Nanobody recognition of a Rieske domain-containing protein from Sedentaria

Target sequence: MADSNWHKVGDVTSLSRRRCHPLYAETNKNDDLVLLFARGQFHAMEAWCSHLGGPLFKGDIEDFQGRPHIMCPWHGYMFDVEKGTNSIGLRQEVFPTKVEEGHVWVQYKCPLKLEPIGR

Starting nanobody, numbered sequentially along the chain: EVQLVESGGGLVQPGGSLRLSCAASGFTEPYGHMSWVRQAPGKGLEWVSYIKDDGSRTNYADSVKGRFTISRDNSKNTLYLQMNSLRAEDTASYYCARRYFSPEIRLVWGQGTLVTVSS

The predicted pose of the binder on its target:
Amino acid sequence: MADSNWHKVGDVTSLSRRRCHPLYAETNKNDDLVLLFARGQFHAMEAWCSHLGGPLFKGDIEDFQGRPHIMCPWHGYMFDVEKGTNSIGLRQEVFPTKVEEGHVWVQYKCPLKLEPIGR
Amino acid sequence: EVQLVESGGGLVQPGGSLRLSCAASGFTEPYGHMSWVRQAPGKGLEWVSYIKDDGSRTNYADSVKGRFTISRDNSKNTLYLQMNSLRAEDTASYYCARRYFSPEIRLVWGQGTLVTVSS
């Protein structure tokens, strides 16, 4: 199991104040994630829209068919925040999150930071 | 200067095959996620396929599933689309596309390559 791949990304209280946070991957920009907060829960997915690469962290969370979706600001495609699915077959990879001892954790192949990495 | 150049289009009979290539140059960043889109004469853009930067995940529009295969060779900075069992409705200009970060996030397109499926 990949238990050693859990990375602390920040304080629950601070992170729950906004719906979206970019999570900057130490490997490269293509690996960046977006942390989403909807209905009291955190979700993590690829930051870049699988359509044409638009920045999901600049999008809005919209309610669609009774479920929260992140909407890409470039072409308006919406992805279920939990499943990463889309009605026309686009898919975002999603990653486990957890809250422990007042911090949000994401299971991922590399560390993630809340501040841009100079690269 | 960043550039994407598609090639491999042409005239083919229904049931035939073509392989499209997209050569990338001038990008200063690591490899990016890439997509194929197409535009039939007089129609809007239609997403065809997506491939992750490391090639580990692909997605296809339902209209091409089982007939088209996206792939990439990062050592050559080249994206491919293998198109089999071609149909008249596949007639379109085919474009590759990639996100680029300089100086701001933008979409980079190739010039397109025309595929005509006709008897």
């Amino acid at each position: 199991m990949a238990d050693s791949n859990w990375h602390k990304v920040g304080d629950v209280t601070s992170l729950s104040r906004r719906r979206c946070h970019p999570l900057y991957a130490e490997t490269n920009k293509n690996d960046d994630l977006v942390l989403l907060f909807a209905r009291g829960q955190f979700h993590a997915m690829e930051a870049w829209c699988s359509h044409l690469g638009g920045p999901l962290f600049k999008g809005d969370i919209e309610d669609f068919q009774g479920r929260p979706h992140i909407m890409c600001p470039w072409h308006g495609y919406m992805f279920d925040v939990e499943k990463g699915t889309n009605s026309i077959g686009l898919r975002q990879e999603v990653f486990p999150t957890k809250v422990e001892e007042g911090h949000v954790w994401v299971q991922y192949k590399c560390p993630l930071k809340l501040e841009p990495i100079g690269r | 200067e960043v550039q994407l150049v598609e090639s491999g289009g042409g005239l083919v009979q229904p049931g035939g095959s073509l392989r499209l290539s997209c050569a990338a140059s001038g990008f200063t960043e690591p490899y990016g996620h890439m997509s194929w889109v197409r535009q039939a004469p007089g129609k809007g853009l239609e997403w065809v396929s997506y491939i992750k930067d490391d090639g580990s995940r692909t997605n296809y529009a339902d209209s091409v599933k089982g007939r088209f295969t996206i792939s990439r060779d990062n050592s050559k900075n080249t994206l491919y689309l293998q198109m089999n069992s071609l149909r008249a409705e596949d007639t379109a200009s085919y474009y590759c596309a990639r996100r680029y970060f300089s100086p701001e996030i933008r979409l980079v397109w190739g010039q397109g390559t025309l595929v005509t499926v006709s008897s």

All structures and binding outcomes here are computed, and none has been tested by experiment.

Round 1. For this binder, Y31E/I105P is predicted to be binding-neutral, so the starting design remains the reference. In CDR1, E31 keeps the hydrogen bond to target N30, which uses the binder's backbone. In CDR3, proline touches target W74 but loses isoleucine's contact with target W48. A new salt bridge from binder E104 to target K58 may compensate.

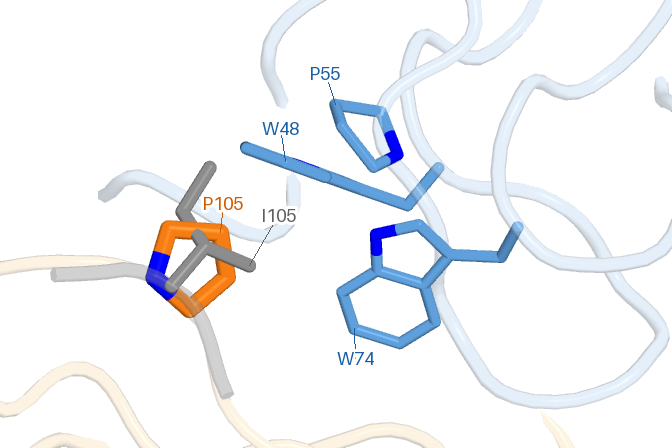
I105P near target W48, P55 and W74, with the old side chain gray, the new one orange and target residues blue. Here and below, any dashes link polar atoms that lie close in one sampled model; the description keeps to bonds found in a majority of the models.

Round 2. Carrying Y31F/Y50L/R57E/F101Y, the binder is expected to bind far more weakly than the reference. No reliable pose emerges. In the reference, binder Y50 rests against target S50, F101 covers target K29 and W48, and R57 pairs with target E46. Glutamate at 57 would turn that attraction into repulsion, although its share of the loss cannot be separated.

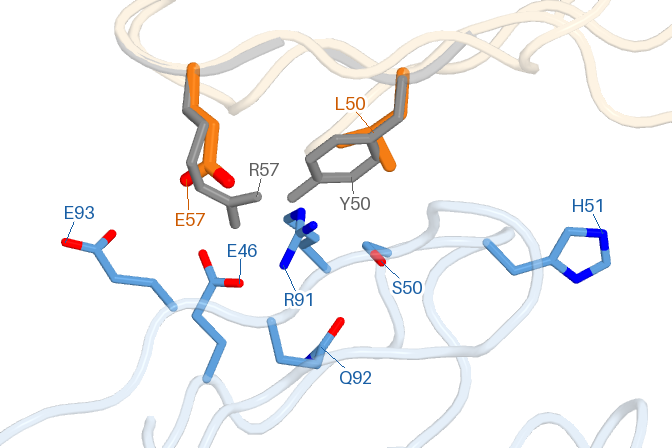
Y50L/R57E laid onto the reference pose, near target E46, S50 and R91.

Round 3. Binding is examined for Y50K, and the predicted result is a large loss. The complex can no longer be modelled with confidence. This CDR2 tyrosine lays a broad ring against target S50, and a flexible, charged lysine probably cannot replace that surface.

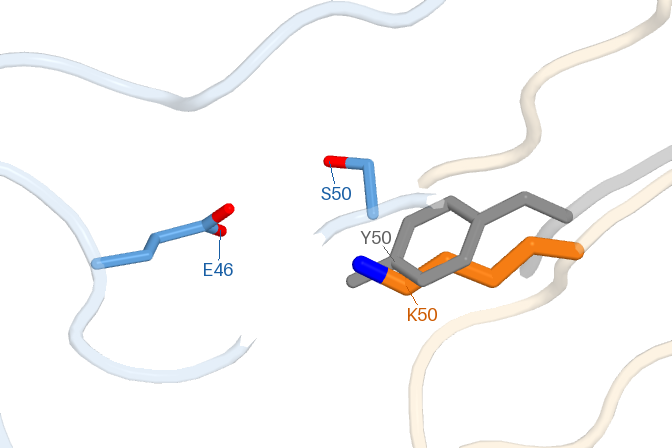
Y50K near target E46 and S50.

Round 4. Y31R/R57H/N59L/R99K is predicted to hinder binding severely. The variant has no dependable pose. Histidine is poorly suited to maintaining R57's salt bridge with target E46, and lysine lacks the flat guanidinium group of R99, a CDR3 residue that bonds to target N30 and lies against W48 and G53. Either could matter, but neither is tested alone.

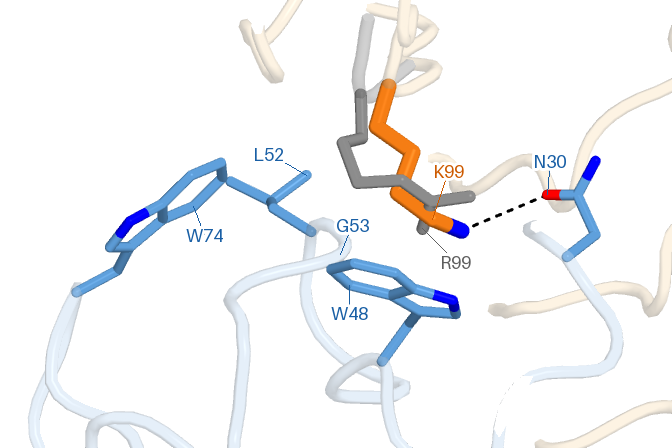
R99K near target N30, W48 and G53.

Round 5. With Y31N/G32S, the nanobody is probably a stronger binder, by prediction, and it becomes the reference. Binder N31 keeps the backbone hydrogen bond to target N30, which S32 only grazes, as glycine did. These contacts do not explain the gain. Serine might restrain CDR1, but the mutations cannot be credited separately.

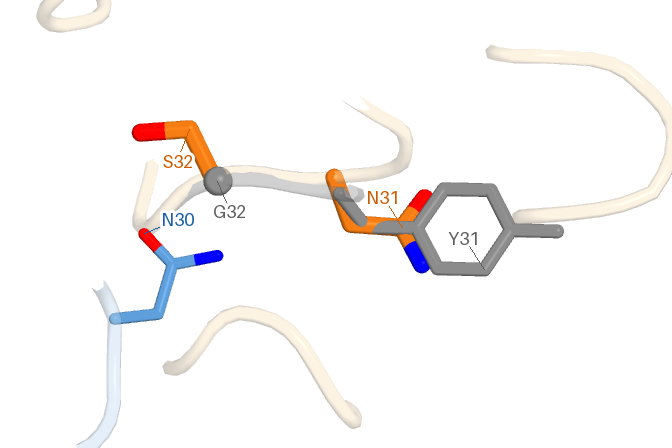
Y31N/G32S beside target N30.

Round 6. For Y50L, the computed result is a large loss of binding relative to the reference. No convincing pose is found. Leucine is hydrophobic but shorter than tyrosine and not flat, which suggests that the contact with target S50 depends on shape.

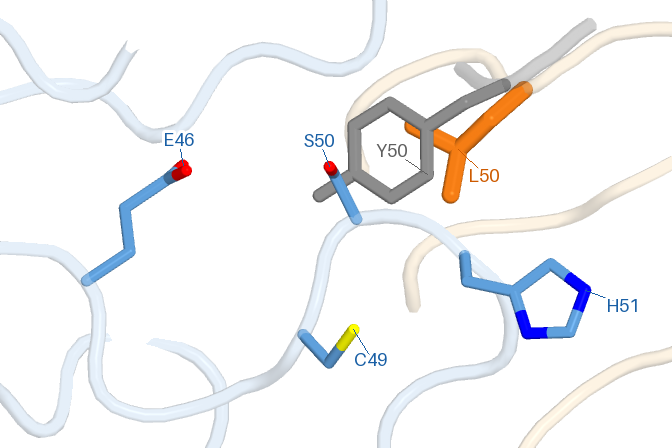
Y50L near target C49, S50 and H51.

Round 7. For this binder, R99Y is predicted to hinder binding. Tyrosine reproduces arginine's hydrogen bond to target N30 and its contacts with W48 and G53. However, binder H33 loses its bond to the target N30 backbone, and binder L107 leaves target W74. The rigid ring may fit at its neighbors' expense.

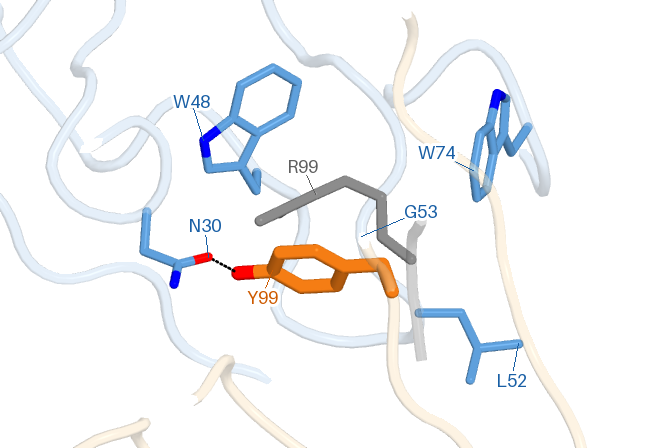
R99Y near target N30, W48, G53 and W74.

Round 8. Carrying D53S/L107A, the binder is expected to bind much more weakly. In CDR2, serine removes a like charge near target D31 but gives up aspartate's hydrogen bond to target N30. In CDR3, alanine scarcely reaches target L52 and W74, which leucine covered. Both shortenings may cost more than is recovered by binder F101's new contact with target N30.

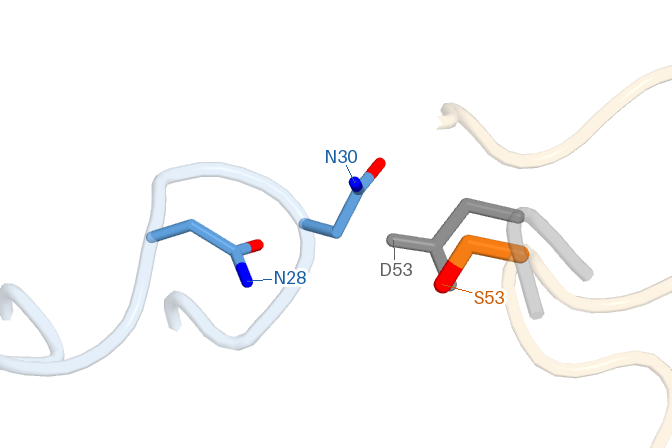
D53S near target N28 and N30.

Round 9. When N59G is examined, the predicted result is a large loss of binding. In the current reference, this CDR2 asparagine hydrogen-bonds to the backbone of target R91. With glycine the pose becomes uncertain, perhaps because no side chain remains to meet the target loop and the binder's backbone is freer to move.

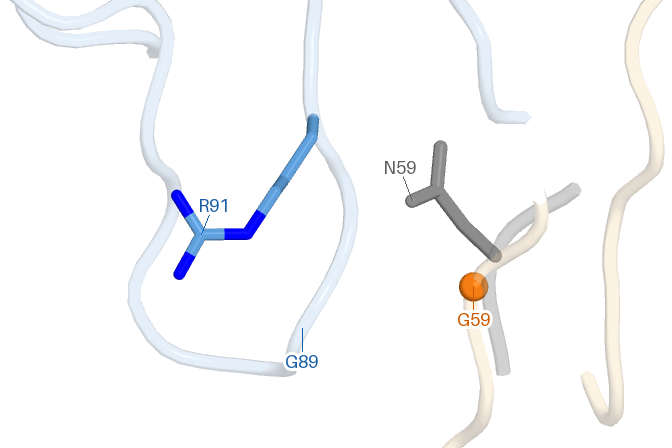
N59G near target G89 and R91.

Round 10. R57N is predicted to hinder binding severely. No trustworthy pose remains. In the reference, binder R57 forms salt bridges with target E46 and E93 and bonds to the R91 backbone. Short, neutral asparagine presumably has neither the reach nor the charge for this acidic patch.

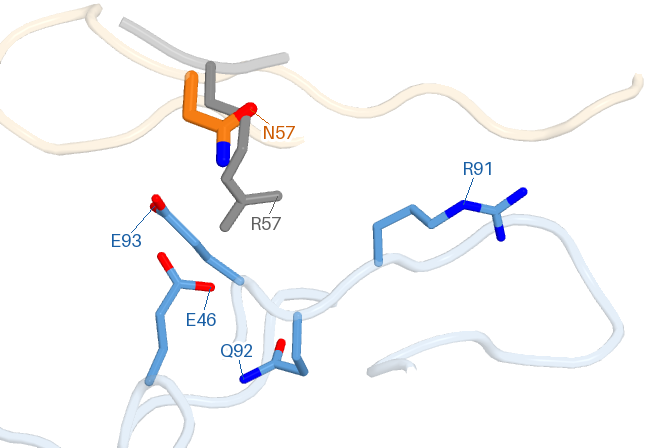
R57N near target E46, R91 and E93.

Round 11. With Y50H/R57K, the nanobody is probably a far weaker binder, as modelled. Its placement is again unresolved. Histidine offers target S50 a smaller ring, and lysine retains the charge facing target E46 and E93 without arginine's hydrogen-bonding geometry. At least one of these conservative changes appears poorly tolerated.

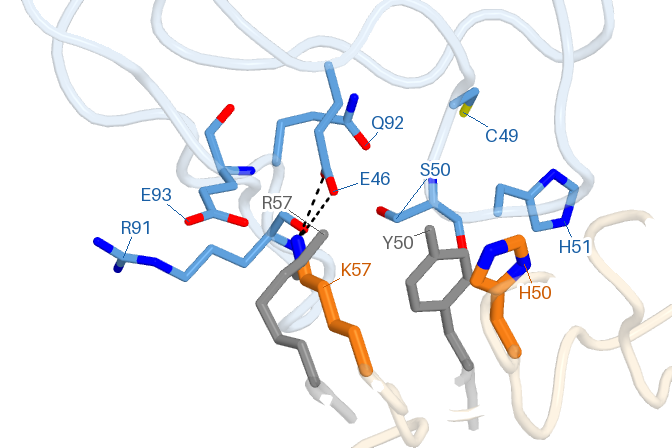
Y50H/R57K near target E46, S50, R91 and E93.

Round 12. For H33Q, the computed result is a large gain in binding, and the variant becomes the reference. This CDR1 histidine bonded to the target N30 backbone and touched W48. Glutamine instead bonds to the target C49 backbone and lies against G53, suggesting that a slender, flexible amide fits this loop better. Elsewhere, binder R57 settles against target E93, K52 loses its salt bridge to that residue, and D53 is no longer close to the like charge of target D31.

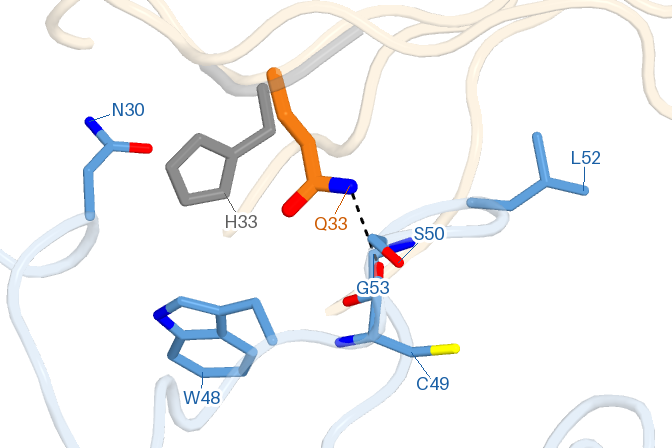
H33Q near target N30, W48, C49 and G53.

Round 13. For this binder, L107V is predicted to help binding, and it is carried forward. Valine meets target L52 and W74 just as leucine did, so the contacts leave the gain unexplained. Its compact, branched shape may sit more easily while still covering the hydrophobic surface.

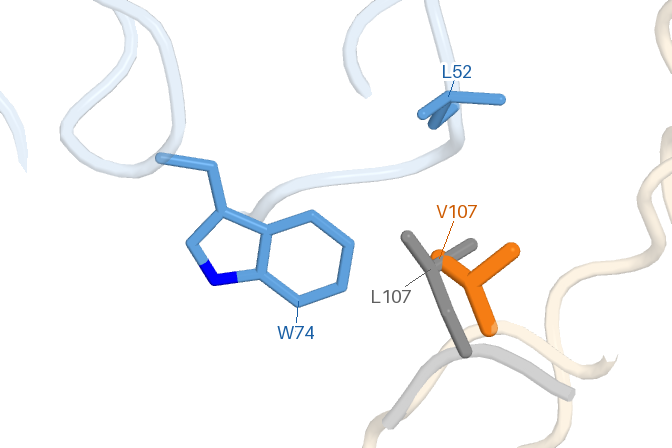
L107V near target L52 and W74.

Round 14. Carrying P103R, the binder is expected to bind about as well as the reference, which stays unchanged. Neither residue at this CDR3 position touches the target consistently. Hydrogen bonds from binder D53 to target N30 and from R99 to the target G53 backbone disappear without an evident cost.

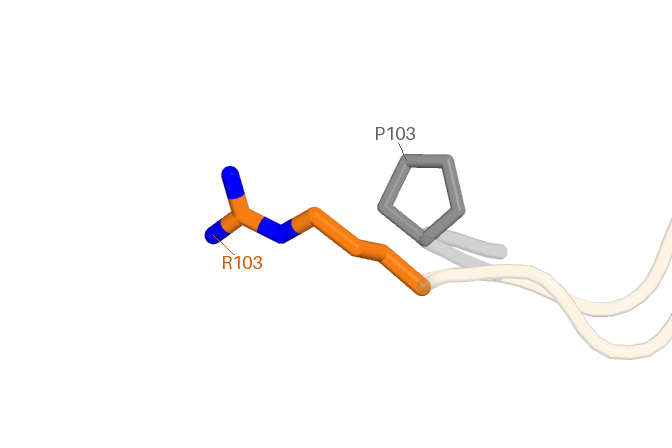
P103R, with no target residue close enough to be drawn.

Round 15. Y50L is examined on the current reference, and the predicted result is a loss of binding. This time the pose holds: leucine touches target S50, and binder K52 gains a salt bridge with target E46. H33Q/L107V, acquired since round 6, may cushion the change, but tyrosine's broader surface still appears preferable.

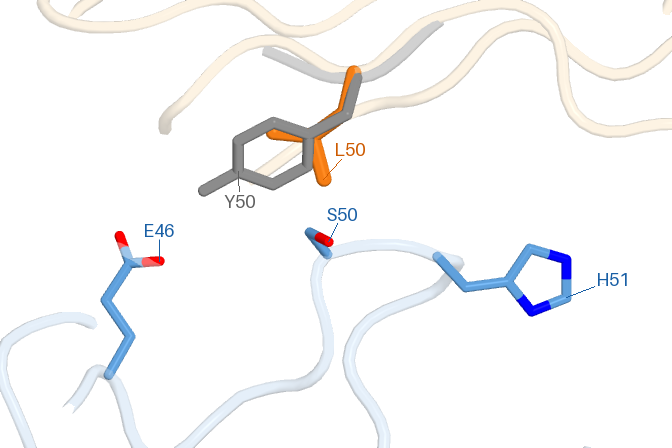
Y50L near target E46, S50 and H51.

Round 16. Q33Y/S35Q/A97I/F101Y is predicted to hinder binding severely. The nanobody adopts a different pose. Binder Y33 meets target N30 and D31 in place of the C49 backbone, Q35 lacks serine's bond to the target H51 backbone, and Y101 keeps target K29 but loses W48. Binder I97 brushes target S50, where alanine brushed L52. Every replacement is larger, so crowding is a plausible cause.

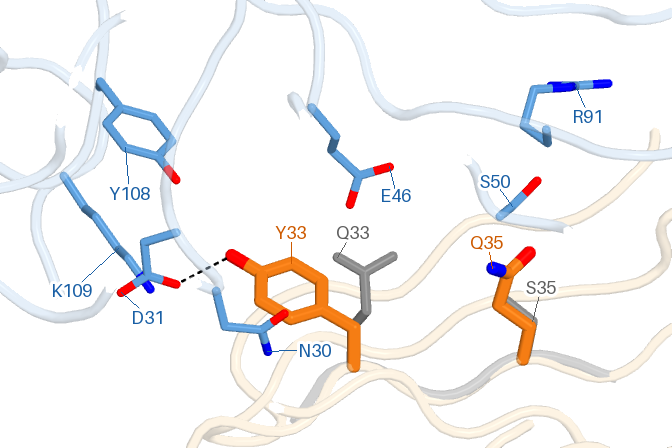
Q33Y/S35Q with the old binder laid onto the new pose, near target N30, D31, S50 and R91.

Round 17. With Q33R/V107L, the nanobody is probably a much weaker binder, according to prediction. No pose is well supported. Leucine at 107 was compatible with earlier complexes, so suspicion falls on arginine, which may be too long and charged for glutamine's place against the target C49 backbone.

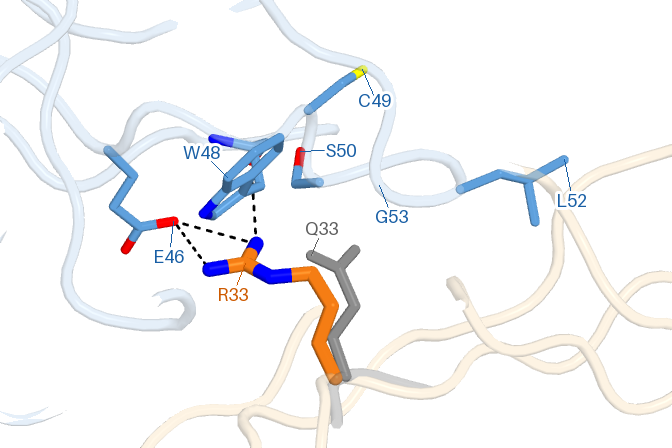
Q33R near target W48, C49 and G53.

Round 18. For P30D/N59L/E104T/R106Q, the computed result is a gain in binding, and the variant becomes the reference. Binder L59 contacts target L90 as well as R91, extending a nonpolar contact beyond asparagine's. Binder D30 just reaches target N28, T104 stays clear of the target, and Q106 skims target W74 as arginine did. Binder R57 loses its salt bridge to target E93, and R99 its bond to the target G53 backbone. Leucine is a plausible contributor, but no mutation is isolated.

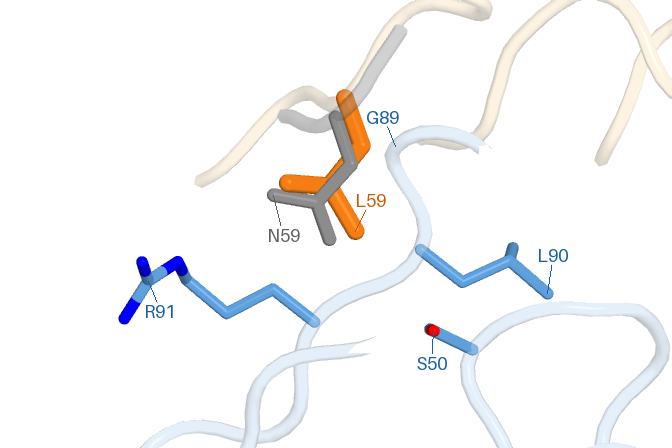
N59L near target G89, L90 and R91.

The best design overall is that of round 18, predicted to bind far better than the start through a confidently modelled interface. It carries P30D/Y31N/G32S/H33Q/N59L/E104T/R106Q/L107V.

Final sequence: EVQLVESGGGLVQPGGSLRLSCAASGFTEDNSQMSWVRQAPGKGLEWVSYIKDDGSRTLYADSVKGRFTISRDNSKNTLYLQMNSLRAEDTASYYCARRYFSPTIQVVWGQGTLVTVSS

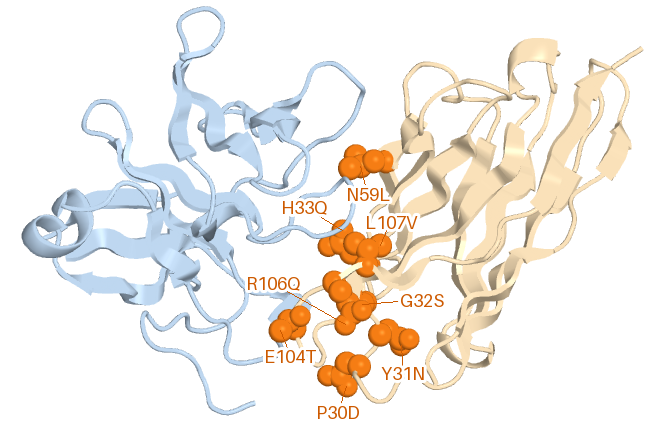
The final complex, with the target pale blue, the binder pale orange and the side chains that differ from the start as orange spheres.

The predictions favor a binder that meets the exposed backbone of the target's W48–G53 loop with modest polar side chains: Q33 for target C49 and S35 for target H51. Binder Y50 supplies a broad ring against target S50, while R57 brings reach and positive charge to target E46 and bonds to the R91 backbone. Target N30 is held by binder D53, R99 and the backbone at 31.

Around these polar contacts, the predictions favor nonpolar cover: binder F101 and I105 on target W48, I105 and a compact V107 on target W74, framework W47 and W109 on target H51 and L52 respectively, and possibly leucine at 59 against target L90. Binder position 103 appears tolerant. The models argue against replacing binder Y50 or R57, putting tyrosine at 99 or glycine at 59, shortening 53 and 107 together to serine and alanine, and, on evidence from combined mutations only, adding bulk at 33 and 35.